Substitution series of a nanobody against a bacterial limonene-1,2-epoxide hydrolase domain-containing protein

The target is a bacterial protein containing a limonene-1,2-epoxide hydrolase domain. The site is largely helical, with contributions from loops and a strand.

Target sequence: MSTENEQLVTDFCNAWSRKDVDEILSYLAEDCFYHNIPMKPCVGHDQIRKFIEPFLKGAQSASFDIIHTASSSHVVMNERVDYFVMGDKNLALPVMGVFEIQDGKIAAWRDYFDMATFNQQMA

Starting nanobody (VHH) sequence: QLQLVESGGGLVQAGGSLRLSCTASGTPNYMGWFRQGPGKEREFVASIFVGNGDTYYADSVKGRFTISRDNAKNTLYLQMNSLKSEDTAVYYCAATDGMFGVLVEAYDYWGKGTRVTVSS

This is the structural model for those sequences.
């Protein structure tokens, strides 16, 4: 049901504040399709780890701050701001996330965001 | 496997200019230039997000160096102007499919490097 799926995604987002890559991956299906829309997709735990682990090790803090959550069927969507402190850079990136849930895991995860905003904050 | 081949290094007097080139066999998220001076760790110089051409520069090279990419030739360039002795280093072309184009640890593919020596 949508409430259980919404809670799963909320718990996943909150896990980022603990910066534990193994915990984050535990929410994702073994063959999860992870796509930051402006970038190339990652498929499966190995590619996803390679993508996120250097980023999380470089961050002093991380937070996915959910503003709104909605769901229908097996799909959860959230509006959030992703915060990271990385050296002298501070990222506060507005994101629309889409999560497809299968067998109690996130099977697909798409993040929609403005690449120009990301670039300006990391410049 | 993405292949990267650098060229254009050499000896140049302080205040001079050099243009480095790097040909690539594919289209990663980012391409960039890093450098390693004598006895120093490899450091970020500049990178470009291949998808839209957005660029990033280390503070030490801003205003002097320009990164660009020729999509038709699949070639990355680094135009280095107003060179200083502190710019002496081996310059490496690099590529990553990661989220950030400025982190050395995120880069998976590296060229062999091309030496730049700036004399006074």
């Amino acid at each position: 049901m949508s409430t259980e799926n919404e809670q799963l995604v909320t718990d996943f987002c909150n896990a980022w504040s603990r910066k534990d890559v193994d915990e984050i991956l535990s929410y994702l299906a073994e063959d999860c399709f992870y796509h930051n829309i402006p970038m190339k997709p990652c498929v499966g735990h190995d590619q996803i780890r390679k993508f996120i682990e250097p980023f999380l090790k470089g961050a002093q803090s991380a937070s996915f701050d959910i503003i709104h959550t909605a769901s229908s069927s097996h799909v959860v969507m959230n509006e959030r701001v992703d915060y990271f402190v990385m050296g002298d850079k501070n990222l506060a990136l507005p994101v629309m996330g889409v999560f497809e849930i299968q067998d109690g895991k996130i099977a697909a995860w798409r993040d929609y965001f403005d690449m120009a905003t990301f670039n300006q904050q990391m410049a | 496997q993405l292949q990267l081949v650098e060229s254009g290094g050499g000896l140049v007097q302080a205040g001079g200019s050099l243009r480095l080139s790097c040909t690539a066999s594919g289209t990663p998220n980012y391409m960039g230039w890093f450098r390693q001076g004598p006895g120093k760790e490899r450091e970020f110089v500049a990178s470009i997000f291949v998808g839209n051409g957005d660029t990033y520069y280390a503070d030490s090279v801003k205003g002097r160096f320009t990164i660009s990419r020729d999509n038709a030739k699949n070639t990355l360039y680094l135009q280095m102007n107003s060179l200083k002795s502190e710019d002496t280093a081996v310059y490496y072309c690099a590529a990553t499919d990661g989220m950030f184009g400025v982190l050395v640890e995120a880069y998976d593919y590296w060229g062999k490097g091309t030496r730049v020596t700036v004399s006074s």

Numbering is sequential along each chain and follows no antibody scheme. All structures and outcomes are computed, and none is confirmed by experiment. Each design is made from, and compared with, the best one so far, called the parent.

Design 1 combines Y30->M, D54->Q and Y56->L. In the starting binder, Y30 grazes target M39, M115 and F118, while D54 and Y56 rest against target N119, to which Y56 also hydrogen-bonds. Prediction places the variant far below the parent. It has no reliable pose, and the loss cannot be assigned to any one substitution.

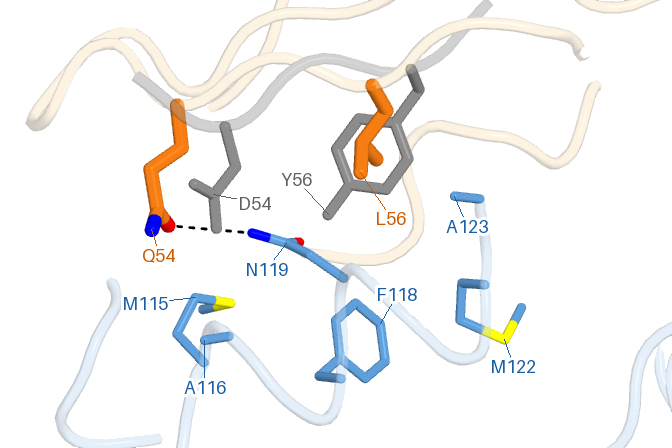
Y56->L and D54->Q near target M115, N119 and M122, with old side chains in gray, new ones in orange and target residues in blue. Dashes in these pictures mark polar contacts in a single prediction; only those that persist from model to model count as bonds in the text.

Design 2 makes D54->Y alone, replacing the aspartate that lies against N119 on a target helix. The substitution pushes predicted binding sharply upward, and this design becomes the parent. Y54 contacts target N119, Q120 and A123, and binder N52 gains a hydrogen bond to N119. The benefit may come from wider coverage of the helix end or from removing a charge that is costly to shield from water.

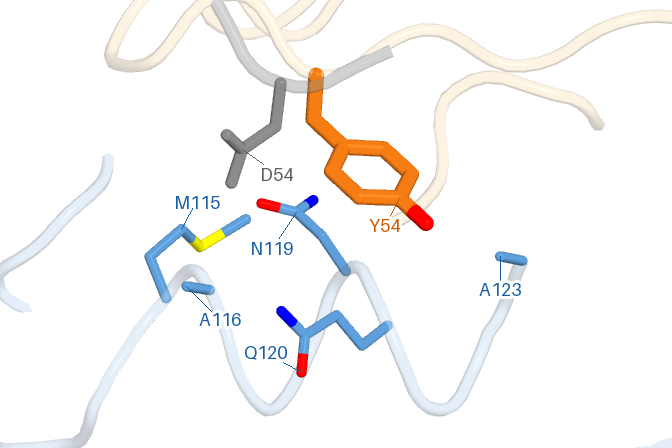
D54->Y beside target N119, Q120 and A123.

Design 3 introduces F49->W where the phenylalanine sits against target M39 and M115. Against the parent, it likely loses on modelled binding. W49 keeps both methionine contacts and reaches target P38, but the hydrogen bond from binder N52 to target N119 disappears. The larger ring may shift the neighboring binder loop out of position.

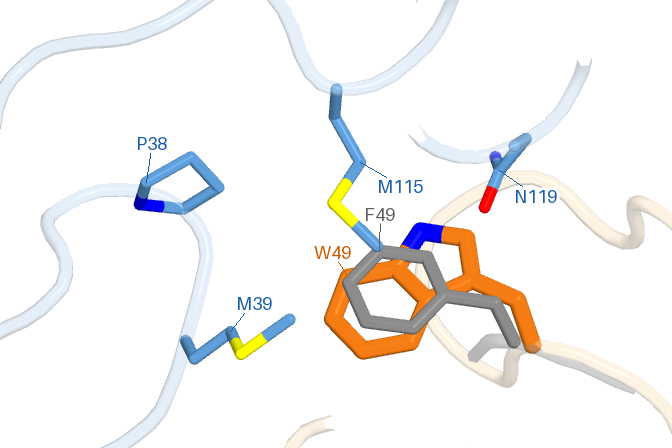
F49->W with target P38, M39, M115 and N119.

Design 4 carries Y56->S, replacing a tyrosine that in this parent hydrogen-bonds to target N119 and lies against M122 and A123. The calculation puts it about level with the parent, which is retained. S56 only brushes target A123, so the tyrosine's contacts appear to contribute little on balance.

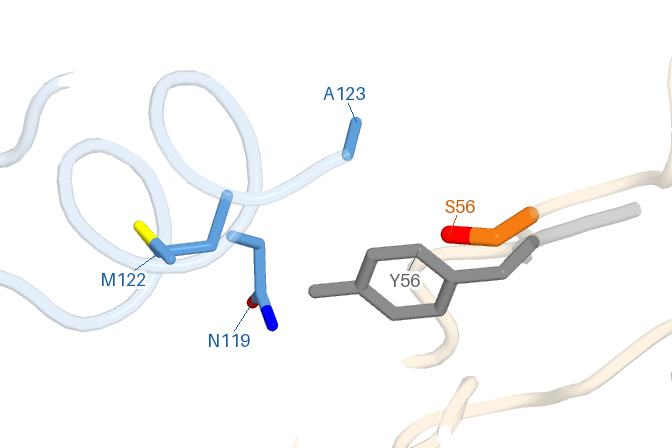
Y56->S next to target N119, M122 and A123.

Design 5 combines N29->V, Y56->F and G98->S. Binder N29 rests on target M39 and K40 and hydrogen-bonds to the K40 backbone, Y56 bonds to target N119, and G98 skims target M39 and F51. Together the substitutions drive expected binding steeply downward, leaving no dependable pose. Since serine is tolerated at 56, the missing tyrosine hydroxyl is a less likely cause than the changes at 29 or 98.

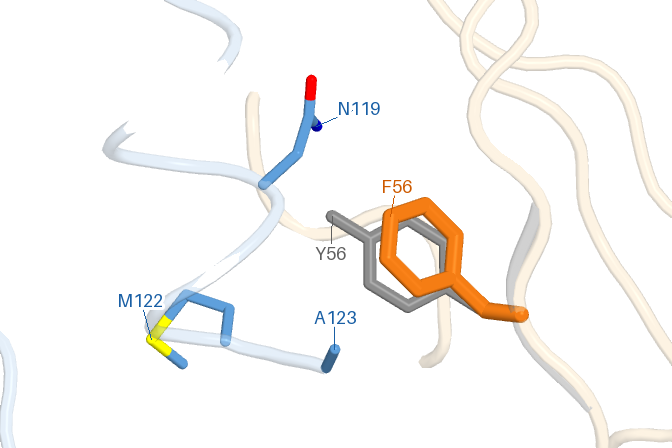
Y56->F overlaid on the parent's pose, near target N119, M122 and A123.

Design 6 makes Y54->F, F100->R and E105->Q. Binder Y54 covers target N119, Q120 and A123, F100 lies among target F55, M86, F118 and M122, and E105 just reaches target P54. Against the parent, the variant is predicted to lose on binding. F54 keeps the tyrosine's contacts, R100 retains only F55 and M122, and Q105 has no persistent partner. Binder M99 also leaves target M39 and F118 and meets target I52. A charge on this hydrophobic patch is a plausible cause, although the arginine is not tested alone.

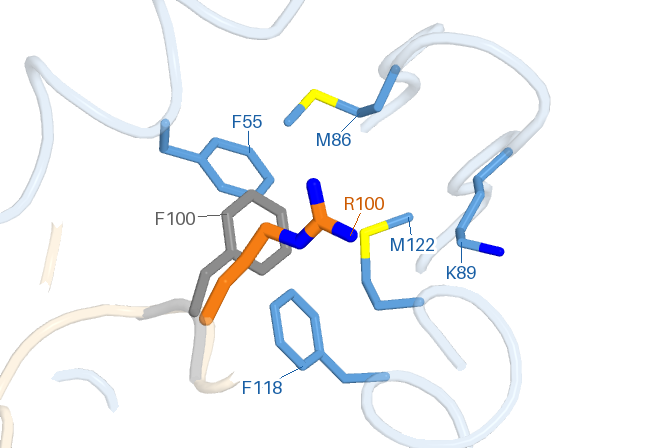
F100->R among target F55, M86, F118 and M122.

Design 7 brings together N29->K, Y54->V and G98->V. The original residues meet the target at M39 and K40, at N119, Q120 and A123, and lightly at M39 and F51, respectively. Modelling ranks the combination far beneath the parent. No binding geometry is assigned with confidence, and this design alone cannot separate the effects.

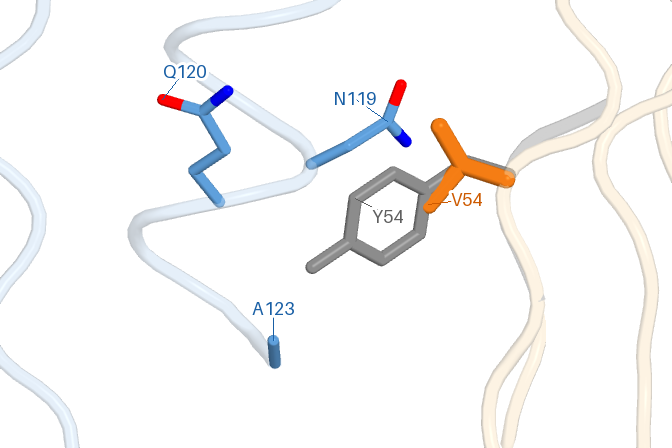
Y54->V superposed on the parent's pose, with target N119, Q120 and A123.

Design 8 makes only N29->W, at the asparagine that fits against target M39 and K40 and bonds to the backbone of that loop. In essence, the substitution sends predicted binding far downward. The pose becomes uncertain, perhaps because a bulky indole can neither occupy the asparagine's space nor reproduce its hydrogen bond.

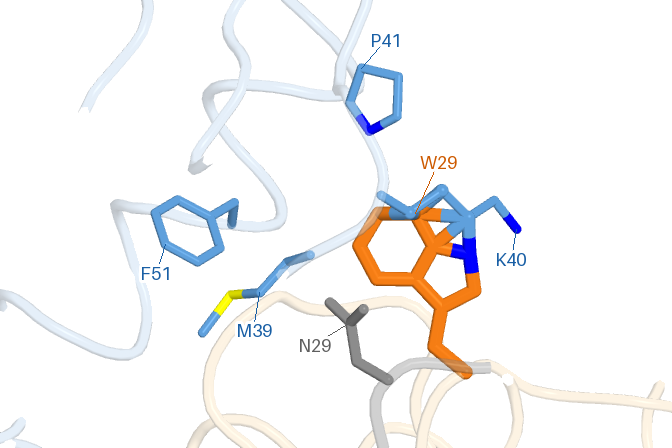
N29->W near target M39, K40, P41 and F51.

Design 9 introduces D97->M, replacing an aspartate that lies against target K40 and forms a salt bridge with it. Relative to the parent, a large loss of binding is expected, and the complex has no trustworthy pose. Methionine cannot pair with the lysine's positive charge, which suggests that the salt bridge anchors the binder to this loop.

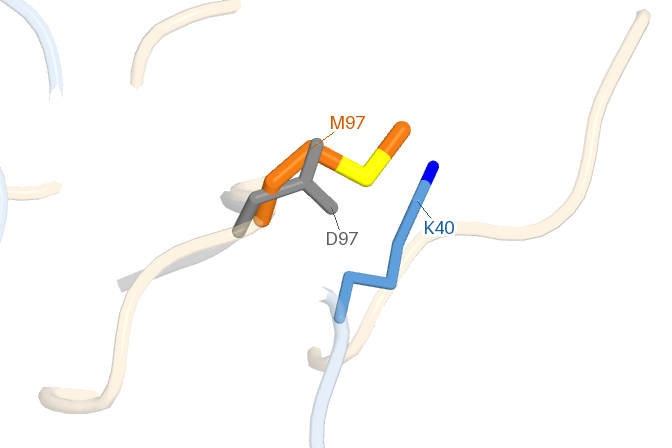
D97->M laid onto the parent's pose, beside target K40.

Design 10 carries M99->F at a position touching target M39, F51 and F118. Prediction places it below the parent. F99 keeps those partners and adds target F55 and F113, so the contacts do not explain the decline. A rigid ring may fit this hydrophobic surface less easily than a flexible or smaller side chain.

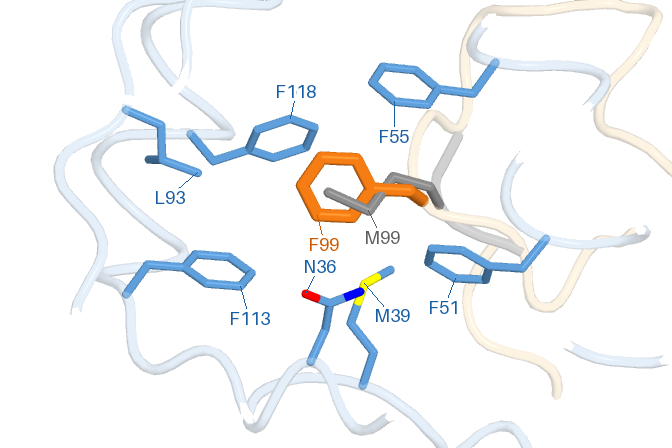
M99->F amid target M39, F51, F55, F113 and F118.

Design 11 combines F49->I, Y54->V and D97->W. Binder F49 touches target M39 and M115, Y54 spans target N119, Q120 and A123, and D97 pairs with target K40. The set pulls modelled binding strongly downward and yields no credible pose. Removing the salt bridge could suffice, given design 9, but the other substitutions may also contribute.

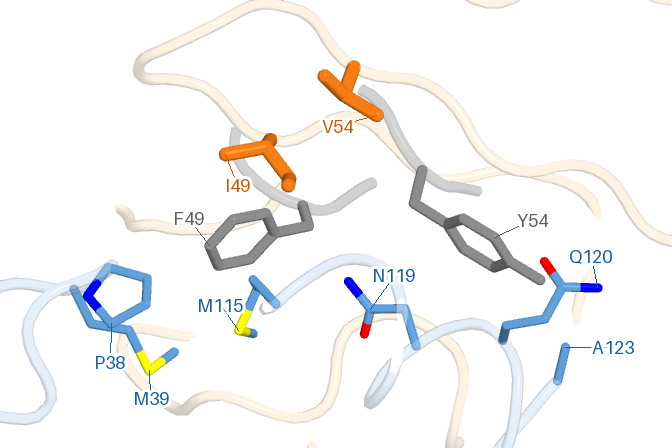
F49->I and Y54->V with target P38, M39, M115, N119, Q120 and A123.

Design 12 makes N29->R, again replacing the asparagine that contacts target M39 and bonds to the K40 backbone. Against the parent, it likely loses heavily on predicted binding, and its placement is unresolved. Arginine can donate hydrogen bonds, but it is long and would bring positive charge near target K40. Every design that replaces N29, whether with valine, lysine, tryptophan or arginine, fares very poorly, consistent with a need for the short amide's particular geometry.

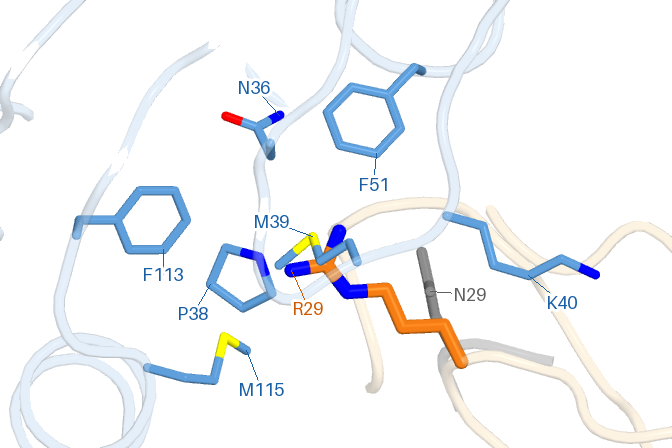
N29->R overlaid on the parent's pose, near target P38, M39, K40 and F51.

Design 13 introduces Y54->Q where the ring lies across target N119, Q120 and A123. Its computed standing is roughly equal to that of the parent, and Y54 is kept. Q54 touches only N119. Elsewhere, binder A106 gains target P54, while binder M99 and F100 lose target M39 and M86, respectively. The tie suggests that the gain in design 2 owes more to removing the aspartate than to adding a ring. With design 4, it also casts suspicion on Y30->M in design 1, though Y56->L or the combination could be responsible.

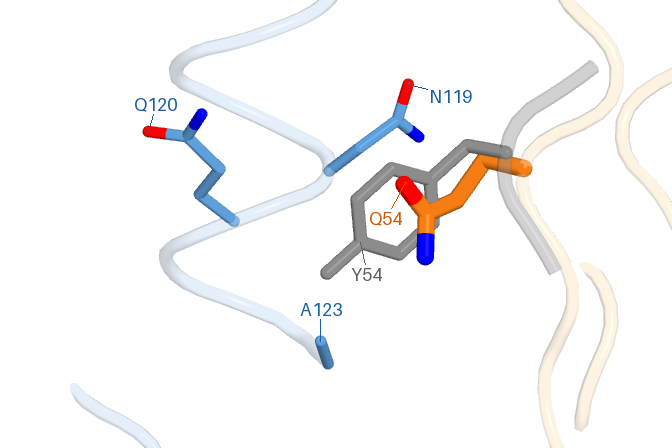
Y54->Q alongside target N119, Q120 and A123.

Design 14 carries G98->V alone, at a glycine in faint contact with target M39 and F51. In effect, the substitution moves expected binding far downward, with no well-defined pose. There may be no room for a side chain here, or the binder loop may need a backbone conformation that favors glycine. Either reading fits designs 5 and 7, which also replace G98.

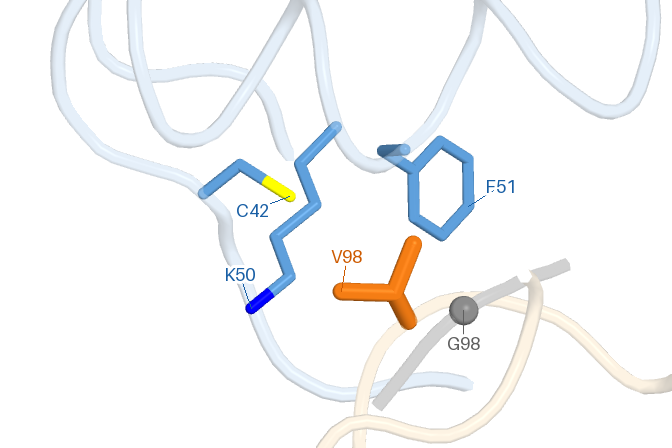
G98->V superposed on the parent's pose, with target C42, K50 and F51.

Design 15 makes N52->I, replacing the binder asparagine that hydrogen-bonds to target N119. Compared with the parent, it is expected to bind more weakly. The isoleucine settles against target M115 and A116, but these nonpolar contacts apparently do not make up for the lost bond. Design 3 likewise loses this bond and ranks lower.

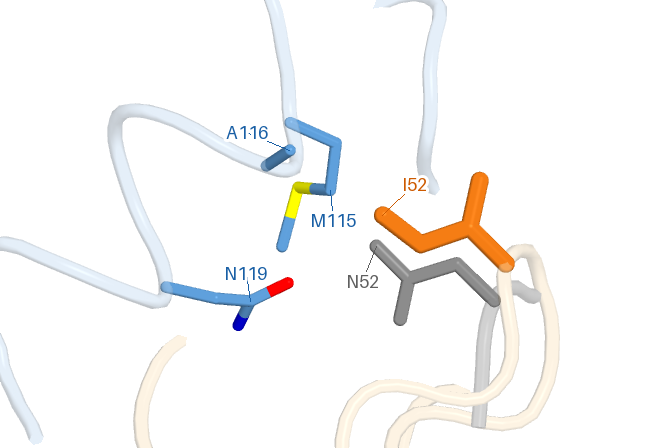
Binder N52->I near target M115, A116 and N119.

Design 16 introduces F100->S at the ring that contacts target F55, M86, F118 and M122. Modelling places it above the parent, and it becomes the new parent, carrying Y54 and S100. The serine merely grazes target F55, and binder M99 loses target M39, so the contacts do not account for the gain. One possibility is that a small neutral residue lets the binder loop settle more comfortably than phenylalanine or the long, charged arginine of design 6.

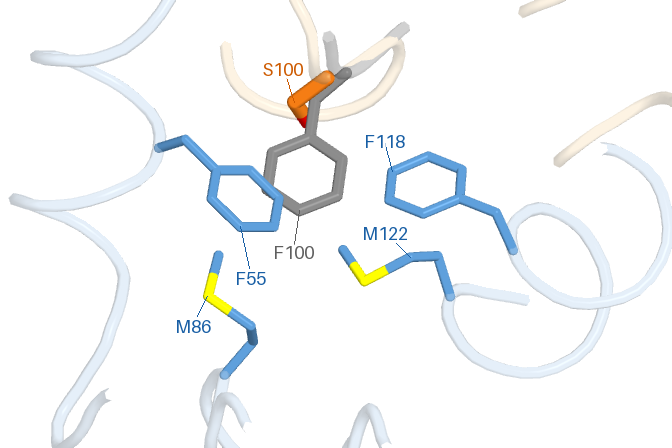
F100->S with target F55, M86, F118 and M122.

Design 17 combines T27->Q, M99->A and D108->W. In the parent, T27 hydrogen-bonds through its backbone to target K40, M99 touches target F51, F55 and F118, and D108 scarcely reaches target K50. Overall, the substitutions lift predicted binding, and all are kept. Q27 preserves the backbone bond, A99 holds F51 and F55 but gives up F118, and W108 lies against K50. The indole may benefit from the lysine's aliphatic stem, and alanine may relieve crowding, but no substitution can be credited individually.

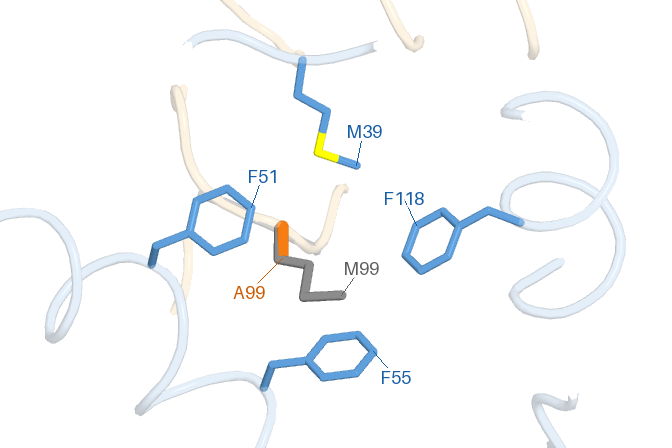
M99->A beside target M39, F51, F55 and F118.

Design 17 is the best of the series. It differs from the start by T27->Q, D54->Y, M99->A, F100->S and D108->W, is predicted to bind far better, and has a confidently modelled interface.

Final nanobody sequence: QLQLVESGGGLVQAGGSLRLSCTASGQPNYMGWFRQGPGKEREFVASIFVGNGYTYYADSVKGRFTISRDNAKNTLYLQMNSLKSEDTAVYYCAATDGASGVLVEAYWYWGKGTRVTVSS

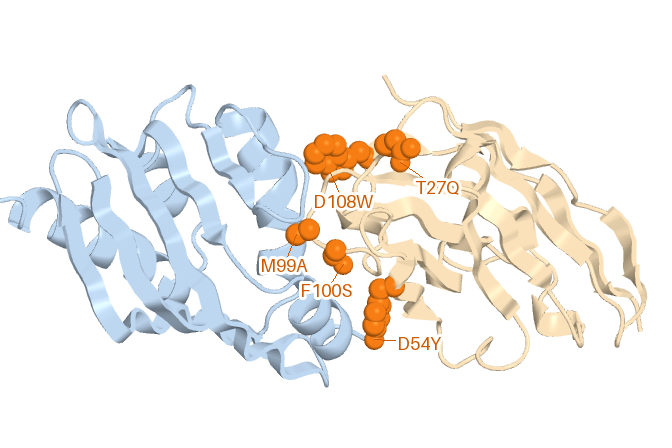
The whole final complex, with the target in pale blue, the binder in pale orange and side chains that differ from the start as orange spheres.

The predictions favor a binder that holds the target loop at M39 and K40 with short polar side chains: asparagine at 29 for the backbone hydrogen bond and aspartate at 97 for the salt bridge, with glycine next to it at 98. Along the target helix bearing M115 and N119, they favor phenylalanine at binder position 49, a hydrogen-bonding asparagine at 52, and a neutral residue such as tyrosine or glutamine at 54. Position 56 accepts tyrosine or serine.

Facing the hydrophobic patch around target F51 and F55, the predictions favor a small serine at binder position 100. Alanine at 99, glutamine at 27 and tryptophan at 108, the last against target K50, are supported only as a set. The changes to avoid most are replacements of binder N29, D97 or G98 and an aspartate at 54, followed by tryptophan at 49, isoleucine at 52 and phenylalanine at 99. On this target, a larger side chain that touches more of the surface does not reliably improve predicted binding.